An arginine on a helix of the target offers a binder two things: a charged tip that donates hydrogen bonds and a long stalk to pack against. It shares this site with acidic side chains and a few aromatic rings. The target is a glycosyltransferase family 2 protein from Heyndrickxia coagulans, possibly just one domain of it, and the binder is a 125-residue nanobody. Every structure and outcome here is computed, and none comes from an assay.

Target sequence: MKVSVILPVYNVANYLDDCMESLARQTLPAYEIIAVDDGSKDGSRKVLKKWAARLPQLKVIRQKHSGAPGGPRNKGLALATGDYIHFLDPDDYIDHGFYGSSFACIRKHDPRYRRDE

Starting nanobody: QVQLVESGGGLVQAGGSLRLACIASGRTSSIAKTAWFRQAPGKEREFVAAIGFLGFTTYYGESVKGRFTISRDNAKNTVYLQMNRLKPEDTAVYFCAAIGRYGPNYRKPSDVDFWGQGTQVTVSS

Co-folded model of the target and the binder:
């Protein structure tokens, strides 16, 4: 099961370490992690760079902060290459066996799918 | 269940150093953060430092920042607290603590799921 995790990042430096550790601890690792930094002004970029040095599957994409709903998530979705999509918010955390189990929040990848939020 | 065993406490002169160790056993995969707390006589337990399960992220109380270093040896399930430039005010029983969840709630005694039995650190003038 190849899971693409899409992680929208905007001014979440205080949450990112726990989120990233929960992904790094997975007994069945995510296939790729696409973190889209939506123009953060806090330490979020620095935290992502720290984790990118440790996680080969982590891809960090930076963009200008947009006002459009769903912008960073749609950017990540367009880059995703896995069989399944998991949208994960940076203030969420997952159990270390999460991807080894069936979960309702993991969606089969459809390249035509977009989030308008 | 998680069991935590501390070692490395003792008597040291002000300005000196000690290294505490906390060895975890049992269901150690349930741990998100391992922390040190301390309790001086007549005071409540206070947060000293914490480290994430993988050892990549560390957290410090303000009174020890720059003097204490927390680290983790994942192969030994052991967390260390290197205490440098010790002051008489650092005299306390030091407790290893395990927190079983991620998130911001790790700095209060009520956030702790498992405690060690503590090791005495005494810093003389």
């Amino acid at each position: 099961m190849k899971v693409s995790v899409i992680l929208p990042v905007y001014n979440v430096a205080n949450y990112l370490d726990d989120c990233m550790e929960s992904l790094a601890r997975q007994t069945l690792p995510a296939y790729e992690i696409i973190a889209v930094d939506d123009g953060s002004k806090d330490g979020s970029r620095k935290v992502l760079k720290k984790w990118a040095a440790r996680l080969p599957q982590l891809k960090v994409i930076r963009q200008k902060h947009s006002g459009a709903p769903g912008g960073p998530r749609n950017k990540g979705l367009a880059l995703a290459t896995g069989d399944y999509i998991h949208f994960l918010d940076p203030d969420d955390y997952i159990d270390h066996g999460f991807y080894g189990s069936s979960f309702a929040c993991i969606r089969k990848h459809d390249p035509r799918y977009r989030r308008d939020e | 269940q998680v069991q935590l065993v501390e070692s490395g406490g003792g008597l040291v002169q002000a300005g000196g150093s000690l290294r505490l160790a906390c060895i975890a056993s049992g269901r150690t995969s349930s741990i998100a953060k391992t922390a040190w707390f301390r309790q001086a006589p007549g005071k409540e337990r206070e947060f000293v430092a914490a480290i994430g399960f993988l050892g990549f992220t560390t957290y410090y109380g303000e009174s020890v920042k720059g003097r204490f270093t927390i680290s983790r040896d994942n192969a030994k399930n052991t967390v260390y607290l290197q205490m440098n430039r010790l002051k008489p005010e650092d005299t306390a029983v030091y407790f290893c603590a395990a927190i079983g969840r991620y998130g911001p709630n790790y700095r209060k005694p009520s956030d702790v799921d498992f405690w060690g039995q503590g090791t005495q650190v005494t810093v003389s003038s």

Numbering runs sequentially along each chain, without an antibody scheme. The arginine is target Arg25, with Asp18 and Glu21 on the same helical face, and all three binder CDR loops reach this patch. Each variant is made from the template, our best design so far, and compared with it.

## Tyr102 in CDR3

If you changed the binder's tyrosine 102 to phenylalanine, what would you expect for binding? A large predicted decline, so the template stays.

Tyr102 packs against target Asp18, Glu21, Ser22 and Tyr93, and hydrogen-bonds to Glu21 and Arg25. Phenylalanine lacks only the hydroxyl, yet the complex can no longer be modelled confidently. That hydroxyl, which can both donate and accept a hydrogen bond, probably anchors the loop between opposite charges.

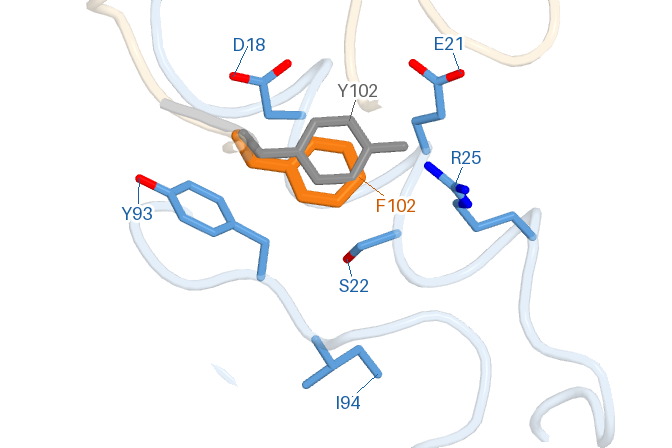
Tyrosine 102 to phenylalanine near target Asp18, Glu21 and Arg25, with the old side chain gray, the new one orange and target residues blue. These views use one predicted model apiece and draw its polar contacts as dashes; the text counts only contacts that most of the models share.

## Phe53 and Gly100

Does changing phenylalanine 53 to tyrosine and glycine 100 to isoleucine gain or lose affinity? It gains predicted affinity, and this variant becomes the template.

Either ring at CDR2 position 53 rests on target Arg25 while the backbone bonds to Glu21. Position 100, in CDR3, has no lasting target contact before or after. Isoleucine might stiffen the loop, but the contacts don't explain the gain.

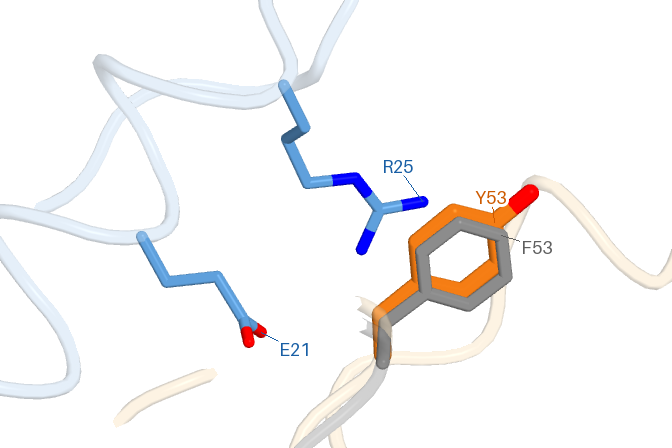
Phenylalanine 53 to tyrosine beside target Glu21 and Arg25.

## Leu54 and Tyr102

Could leucine 54 to phenylalanine with tyrosine 102 to aspartate strengthen binding? No, predicted binding falls sharply, and we keep the template.

Leu54 in CDR2 nestles against target Glu21, Ala24 and Arg25; the variant has no reliable placement. Aspartate would give up the Tyr102 ring and bring negative charge near target Asp18 and Glu21, though the bulkier Phe54 may share the blame.

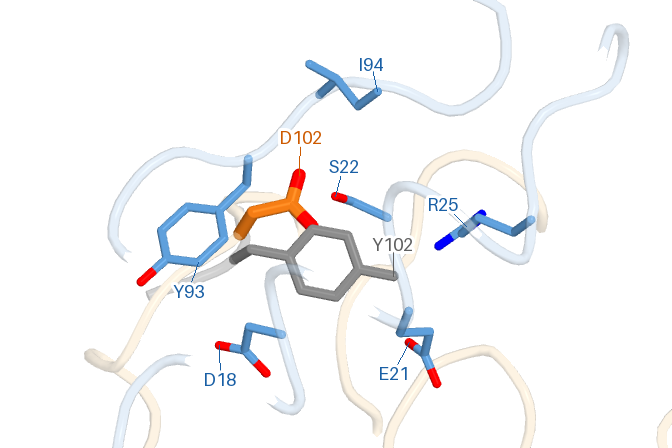
Tyrosine 102 to aspartate, laid onto the template's pose near target Asp18, Glu21 and Arg25.

## Phe56 and Thr57

How does phenylalanine 56 to tryptophan with threonine 57 to isoleucine change affinity? It is predicted to stay about level, so neither is adopted.

Both CDR2 rings lie against target Trp51 and Arg54. Isoleucine keeps threonine's contact with target Asp17 and also reaches Trp51. This edge seems to accept extra bulk without rewarding it.

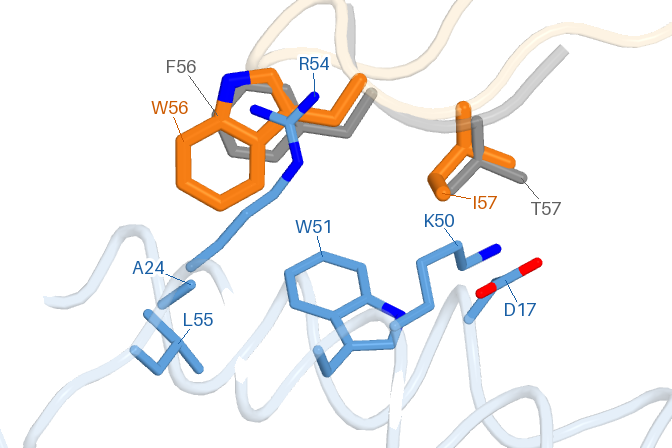
Phenylalanine 56 to tryptophan and threonine 57 to isoleucine near target Asp17, Trp51 and Arg54.

## Ile31 and Thr57

What would you anticipate from isoleucine 31 to tyrosine with threonine 57 to isoleucine? A steep decline in predicted binding, leaving the template in place.

Ile31 in CDR1 bonds to target Arg25 through its backbone, but the variant yields no trustworthy complex. Since Ile57 was just tolerated in another pairing, suspicion falls on Tyr31, whose ring may distort the loop.

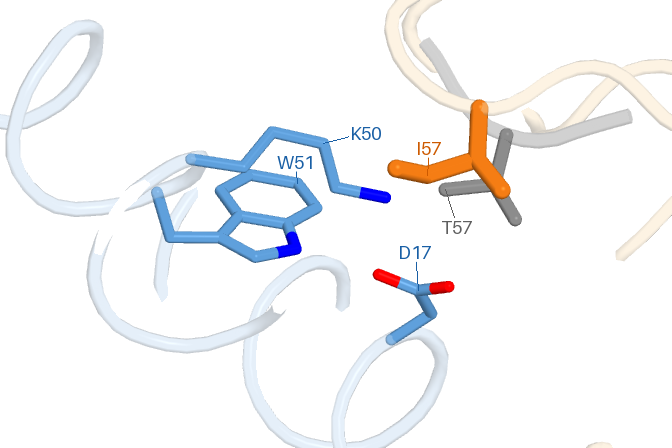
Threonine 57 to isoleucine near target Asp17, Lys50 and Trp51.

## Leu54 and Pro104

Is affinity lost or gained with leucine 54 to valine and proline 104 to glutamine? Predicted affinity is lost, and both are dropped.

Valine keeps leucine's contacts, while glutamine gives up proline's faint touch on target Tyr93. Binder Phe56 picks up target Lys50, but binder Tyr102 loses its bond to Glu21. A shorter side chain or a looser CDR3 could each shift the fit.

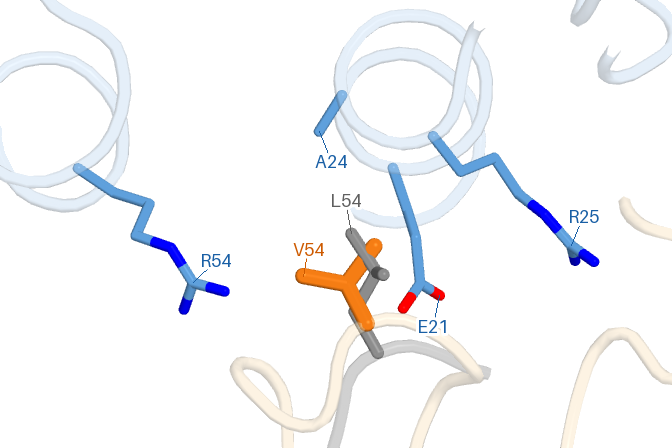
Leucine 54 to valine beside target Glu21, Ala24 and Arg25.

## Ile31 and Thr57 again

Might isoleucine 31 to glutamate with threonine 57 to aspartate boost binding? No, it is predicted to weaken greatly, and the template stands.

With no dependable pose, we can only reason from the old contacts. Thr57 lies against target Asp17, where another carboxylate would probably be repelled. Glutamate might attract target Arg25, but Ile31 binds it through the backbone, and its side chain may be needed to shape CDR1.

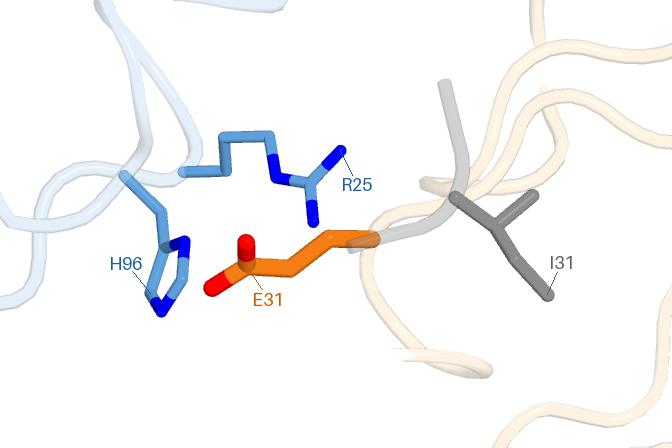
Isoleucine 31 to glutamate, laid onto the template's pose near target Arg25 and His96.

## Arg101 and Asp111

What do arginine 101 to lysine and aspartate 111 to alanine do to affinity? They raise it in the prediction, and both enter the template.

Neither original CDR3 residue holds onto the target. Lys101 only grazes target Tyr93, Ala111 makes no steady contact, and binder Tyr102 stops packing on Arg25 while keeping its hydrogen bond. Removing a negative charge may suit this acidic site, but the contacts offer no clear cause.

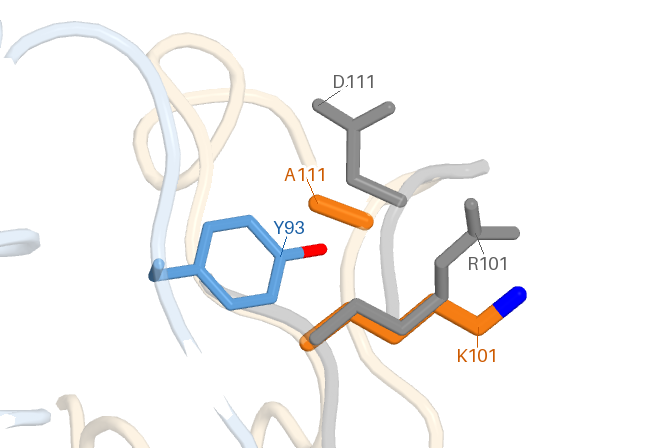
Arginine 101 to lysine and aspartate 111 to alanine, with target Tyr93.

## The hydroxyl of Tyr53

Suppose we return tyrosine 53 to phenylalanine: what do you expect? Essentially no change in predicted binding, so Tyr53 stays.

The packing on target Arg25 and the backbone bond to Glu21 both persist. This hydroxyl appears dispensable, which hints that Ile100 drove the earlier gain.

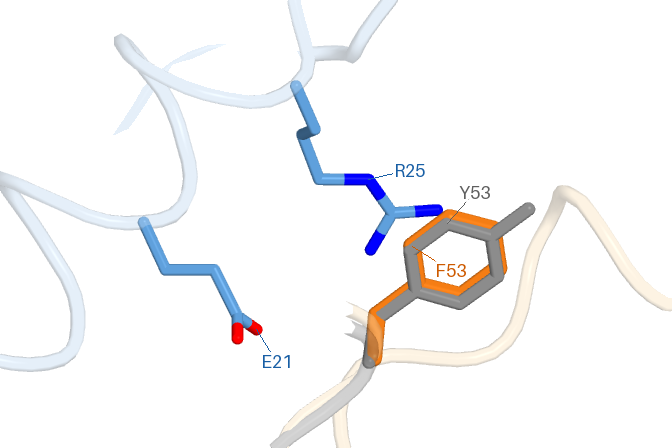
Tyrosine 53 to phenylalanine beside target Glu21 and Arg25.

## Ser29 in CDR1

Does serine 29 to glycine gain or lose affinity? It loses predicted affinity and is set aside.

Both residues bond to target Arg25 through the backbone, so the contacts don't account for this. Glycine may make the loop more flexible and costlier to hold in place.

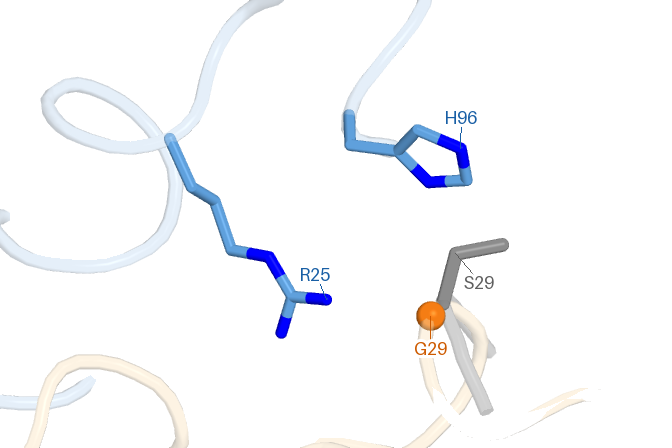
Serine 29 to glycine near target Arg25 and His96.

## Charge at position 53

Could tyrosine 53 to glutamate improve binding? No, predicted binding drops heavily, and the template keeps its tyrosine.

The backbone bond to target Glu21 survives, but packing on Arg25 disappears, and binder Tyr102 loses its bond to Glu21. No salt bridge forms in exchange. The arginine seems to prefer a flat ring here, and nearby Glu21 may repel the acid.

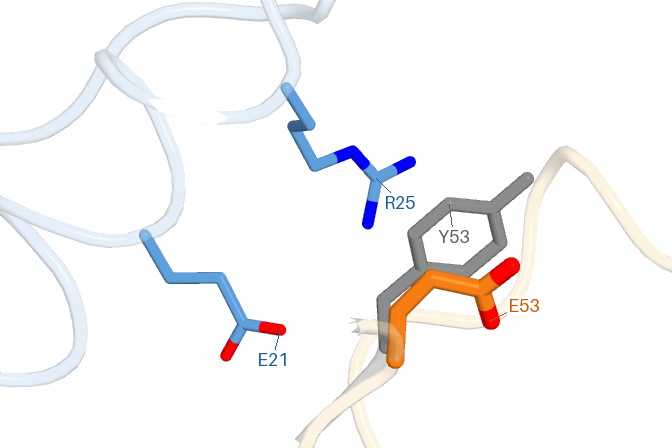
Tyrosine 53 to glutamate beside target Glu21 and Arg25.

## Ser29 again

How does serine 29 to asparagine affect affinity? The prediction is about unchanged, and serine is retained.

The backbone still bonds to target Arg25. Taken with the glycine variant, this suggests that a small polar side chain helps steady the loop, and either one will serve.

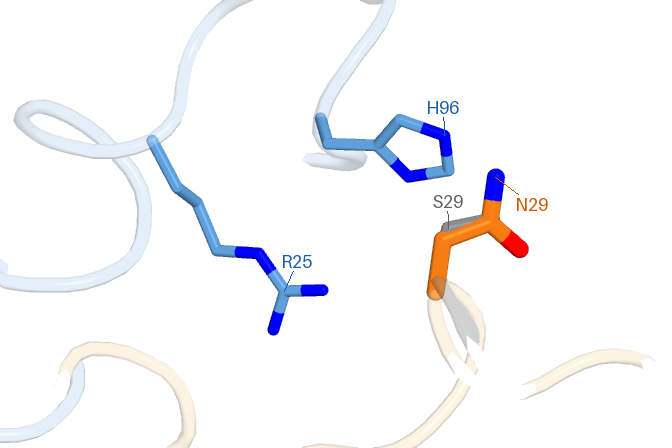
Serine 29 to asparagine near target Arg25 and His96.

## Ile99 in CDR3

If you tried isoleucine 99 to glutamine, what outcome would you foresee? An improvement in predicted binding, and Gln99 joins the template.

Neither residue makes a steady target contact, so the interface doesn't explain it. A polar side chain at the base of CDR3 may help the loop adopt its bound shape.

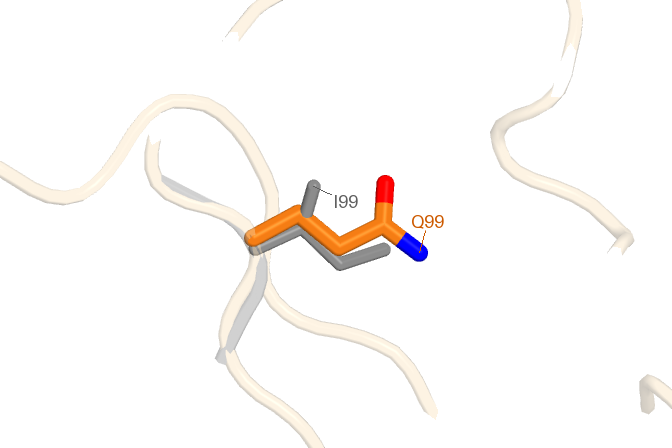
Isoleucine 99 to glutamine, with no target residue close enough to draw.

## Tyr53 and Tyr59

Will tyrosine 53 to asparagine with tyrosine 59 to histidine lose or gain affinity? The predicted loss is large, and we take neither forward.

The variant cannot be placed with confidence. Asparagine removes the ring that covers target Arg25, whereas Tyr59 in CDR2 only brushes target Asp17 and Asp18 in this template. Position 53 is the likelier cause, though the pair cannot prove it.

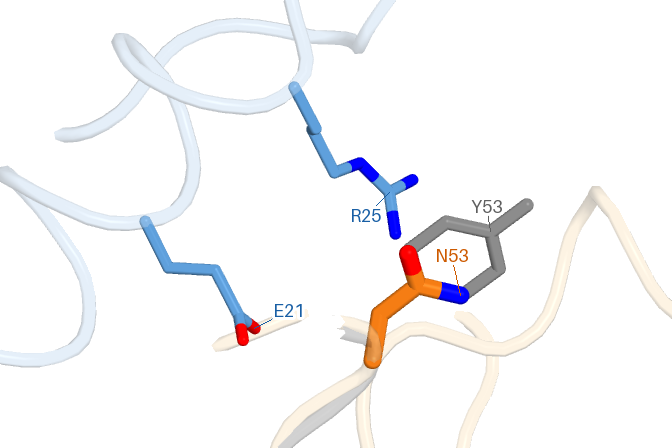
Tyrosine 53 to asparagine beside target Glu21 and Arg25.

## Side-chain size at position 102

Can tyrosine 102 to serine strengthen binding? No, it is predicted to be far weaker, so Tyr102 remains.

Serine still touches target Asp18 and Tyr93 but bonds to neither Glu21 nor Arg25. Binder Gly103 loses its backbone bond to Asp18, and binder Ala32 newly packs on Tyr93. A hydroxyl apparently needs the ring to carry it within reach.

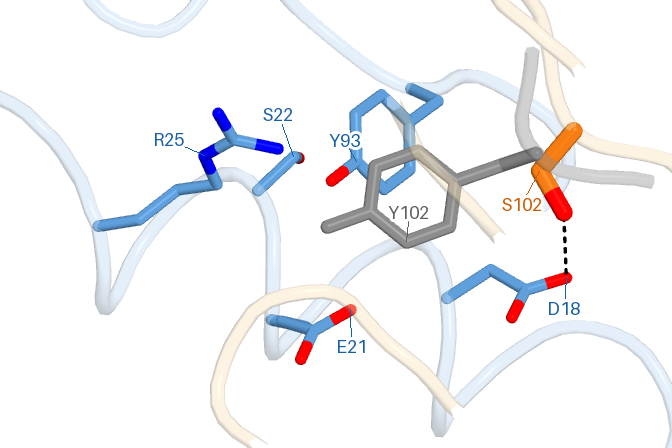
Tyrosine 102 to serine near target Asp18, Glu21, Arg25 and Tyr93.

## Tyr53 and Gly103

What happens to affinity with tyrosine 53 to phenylalanine and glycine 103 to asparagine? It goes down in the prediction, and the template is unchanged.

Phe53 keeps its contacts and was neutral alone, which points to position 103. Glycine's backbone bond to target Asp18 gives way to a glancing touch, perhaps because this turn needs glycine's freedom.

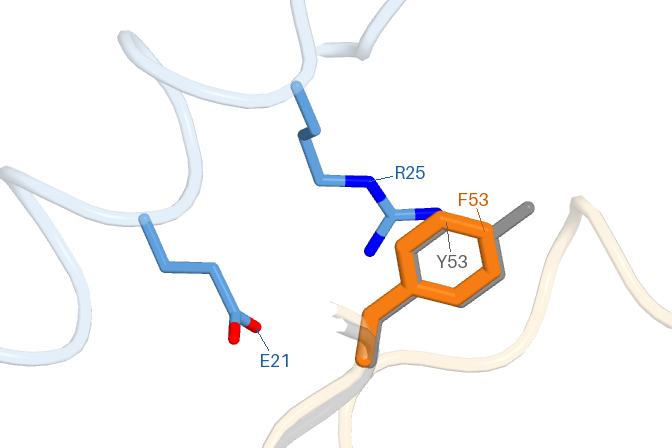
Tyrosine 53 to phenylalanine beside target Glu21 and Arg25.

## Lys33 and Tyr53

What would you expect from lysine 33 to tyrosine with tyrosine 53 to phenylalanine? A large decline in predicted binding, so both are discarded.

Phe53 again keeps its contacts. In CDR1, Lys33's salt bridge to target Asp18 becomes a hydrogen bond and packing, while binder Pro104 loses contact with target Tyr15. A neutral ring seems a poor substitute for the positive charge.

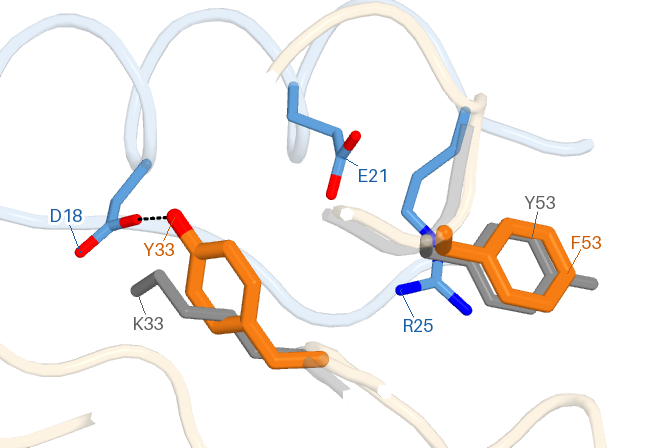
Lysine 33 to tyrosine and tyrosine 53 to phenylalanine near target Asp18, Glu21 and Arg25.

## Tyr53 and Gly55

Does tyrosine 53 to phenylalanine with glycine 55 to alanine gain or lose affinity? It loses predicted affinity, and the template holds.

Position 53 keeps its contacts, and both glycine and alanine only skim target Glu21. The contacts leave the loss unexplained, but alanine's methyl group may strain the CDR2 turn.

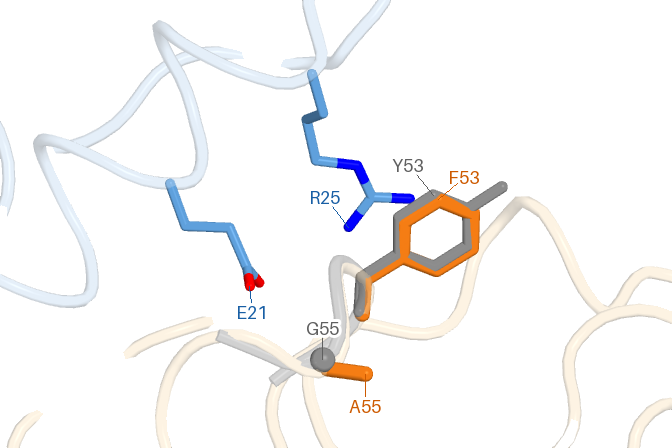
Tyrosine 53 to phenylalanine and glycine 55 to alanine near target Glu21 and Arg25.

## What does this target want?

The best design carries Tyr53, Gln99, Ile100, Lys101 and Ala111. Its interface is modelled confidently, and it is predicted to bind far better than the starting nanobody.

Final sequence: QVQLVESGGGLVQAGGSLRLACIASGRTSSIAKTAWFRQAPGKEREFVAAIGYLGFTTYYGESVKGRFTISRDNAKNTVYLQMNRLKPEDTAVYFCAAQIKYGPNYRKPSAVDFWGQGTQVTVSS

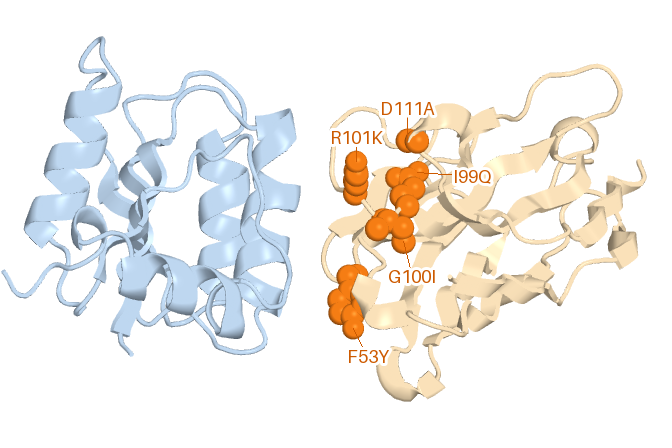
The final complex, with the target pale blue, the binder pale orange and side chains that differ from the start as orange spheres.

The predictions favor a binder built around target Asp18, Glu21 and Arg25. They call for tyrosine at binder position 102, with both ring and hydroxyl, for lysine at 33 to pair with Asp18, and for tyrosine or phenylalanine at 53 to cover Arg25. Leu54 packs against the same helix, and an aromatic ring at 56 meets target Trp51 and Arg54.

Backbone bonds from binder positions 29, 31, 53, 54 and 103 complete the grip. The predictions accordingly favor keeping the residues that seem to shape these loops: serine or asparagine at 29, isoleucine at 31, and glycine at 55 and 103. They disfavor losing the ring at 53 or 102 and adding acids near the target's own. Every gain involved CDR3 positions with little or no target contact, so the modelled advantage lies in preserving the central contacts and varying the residues that support them.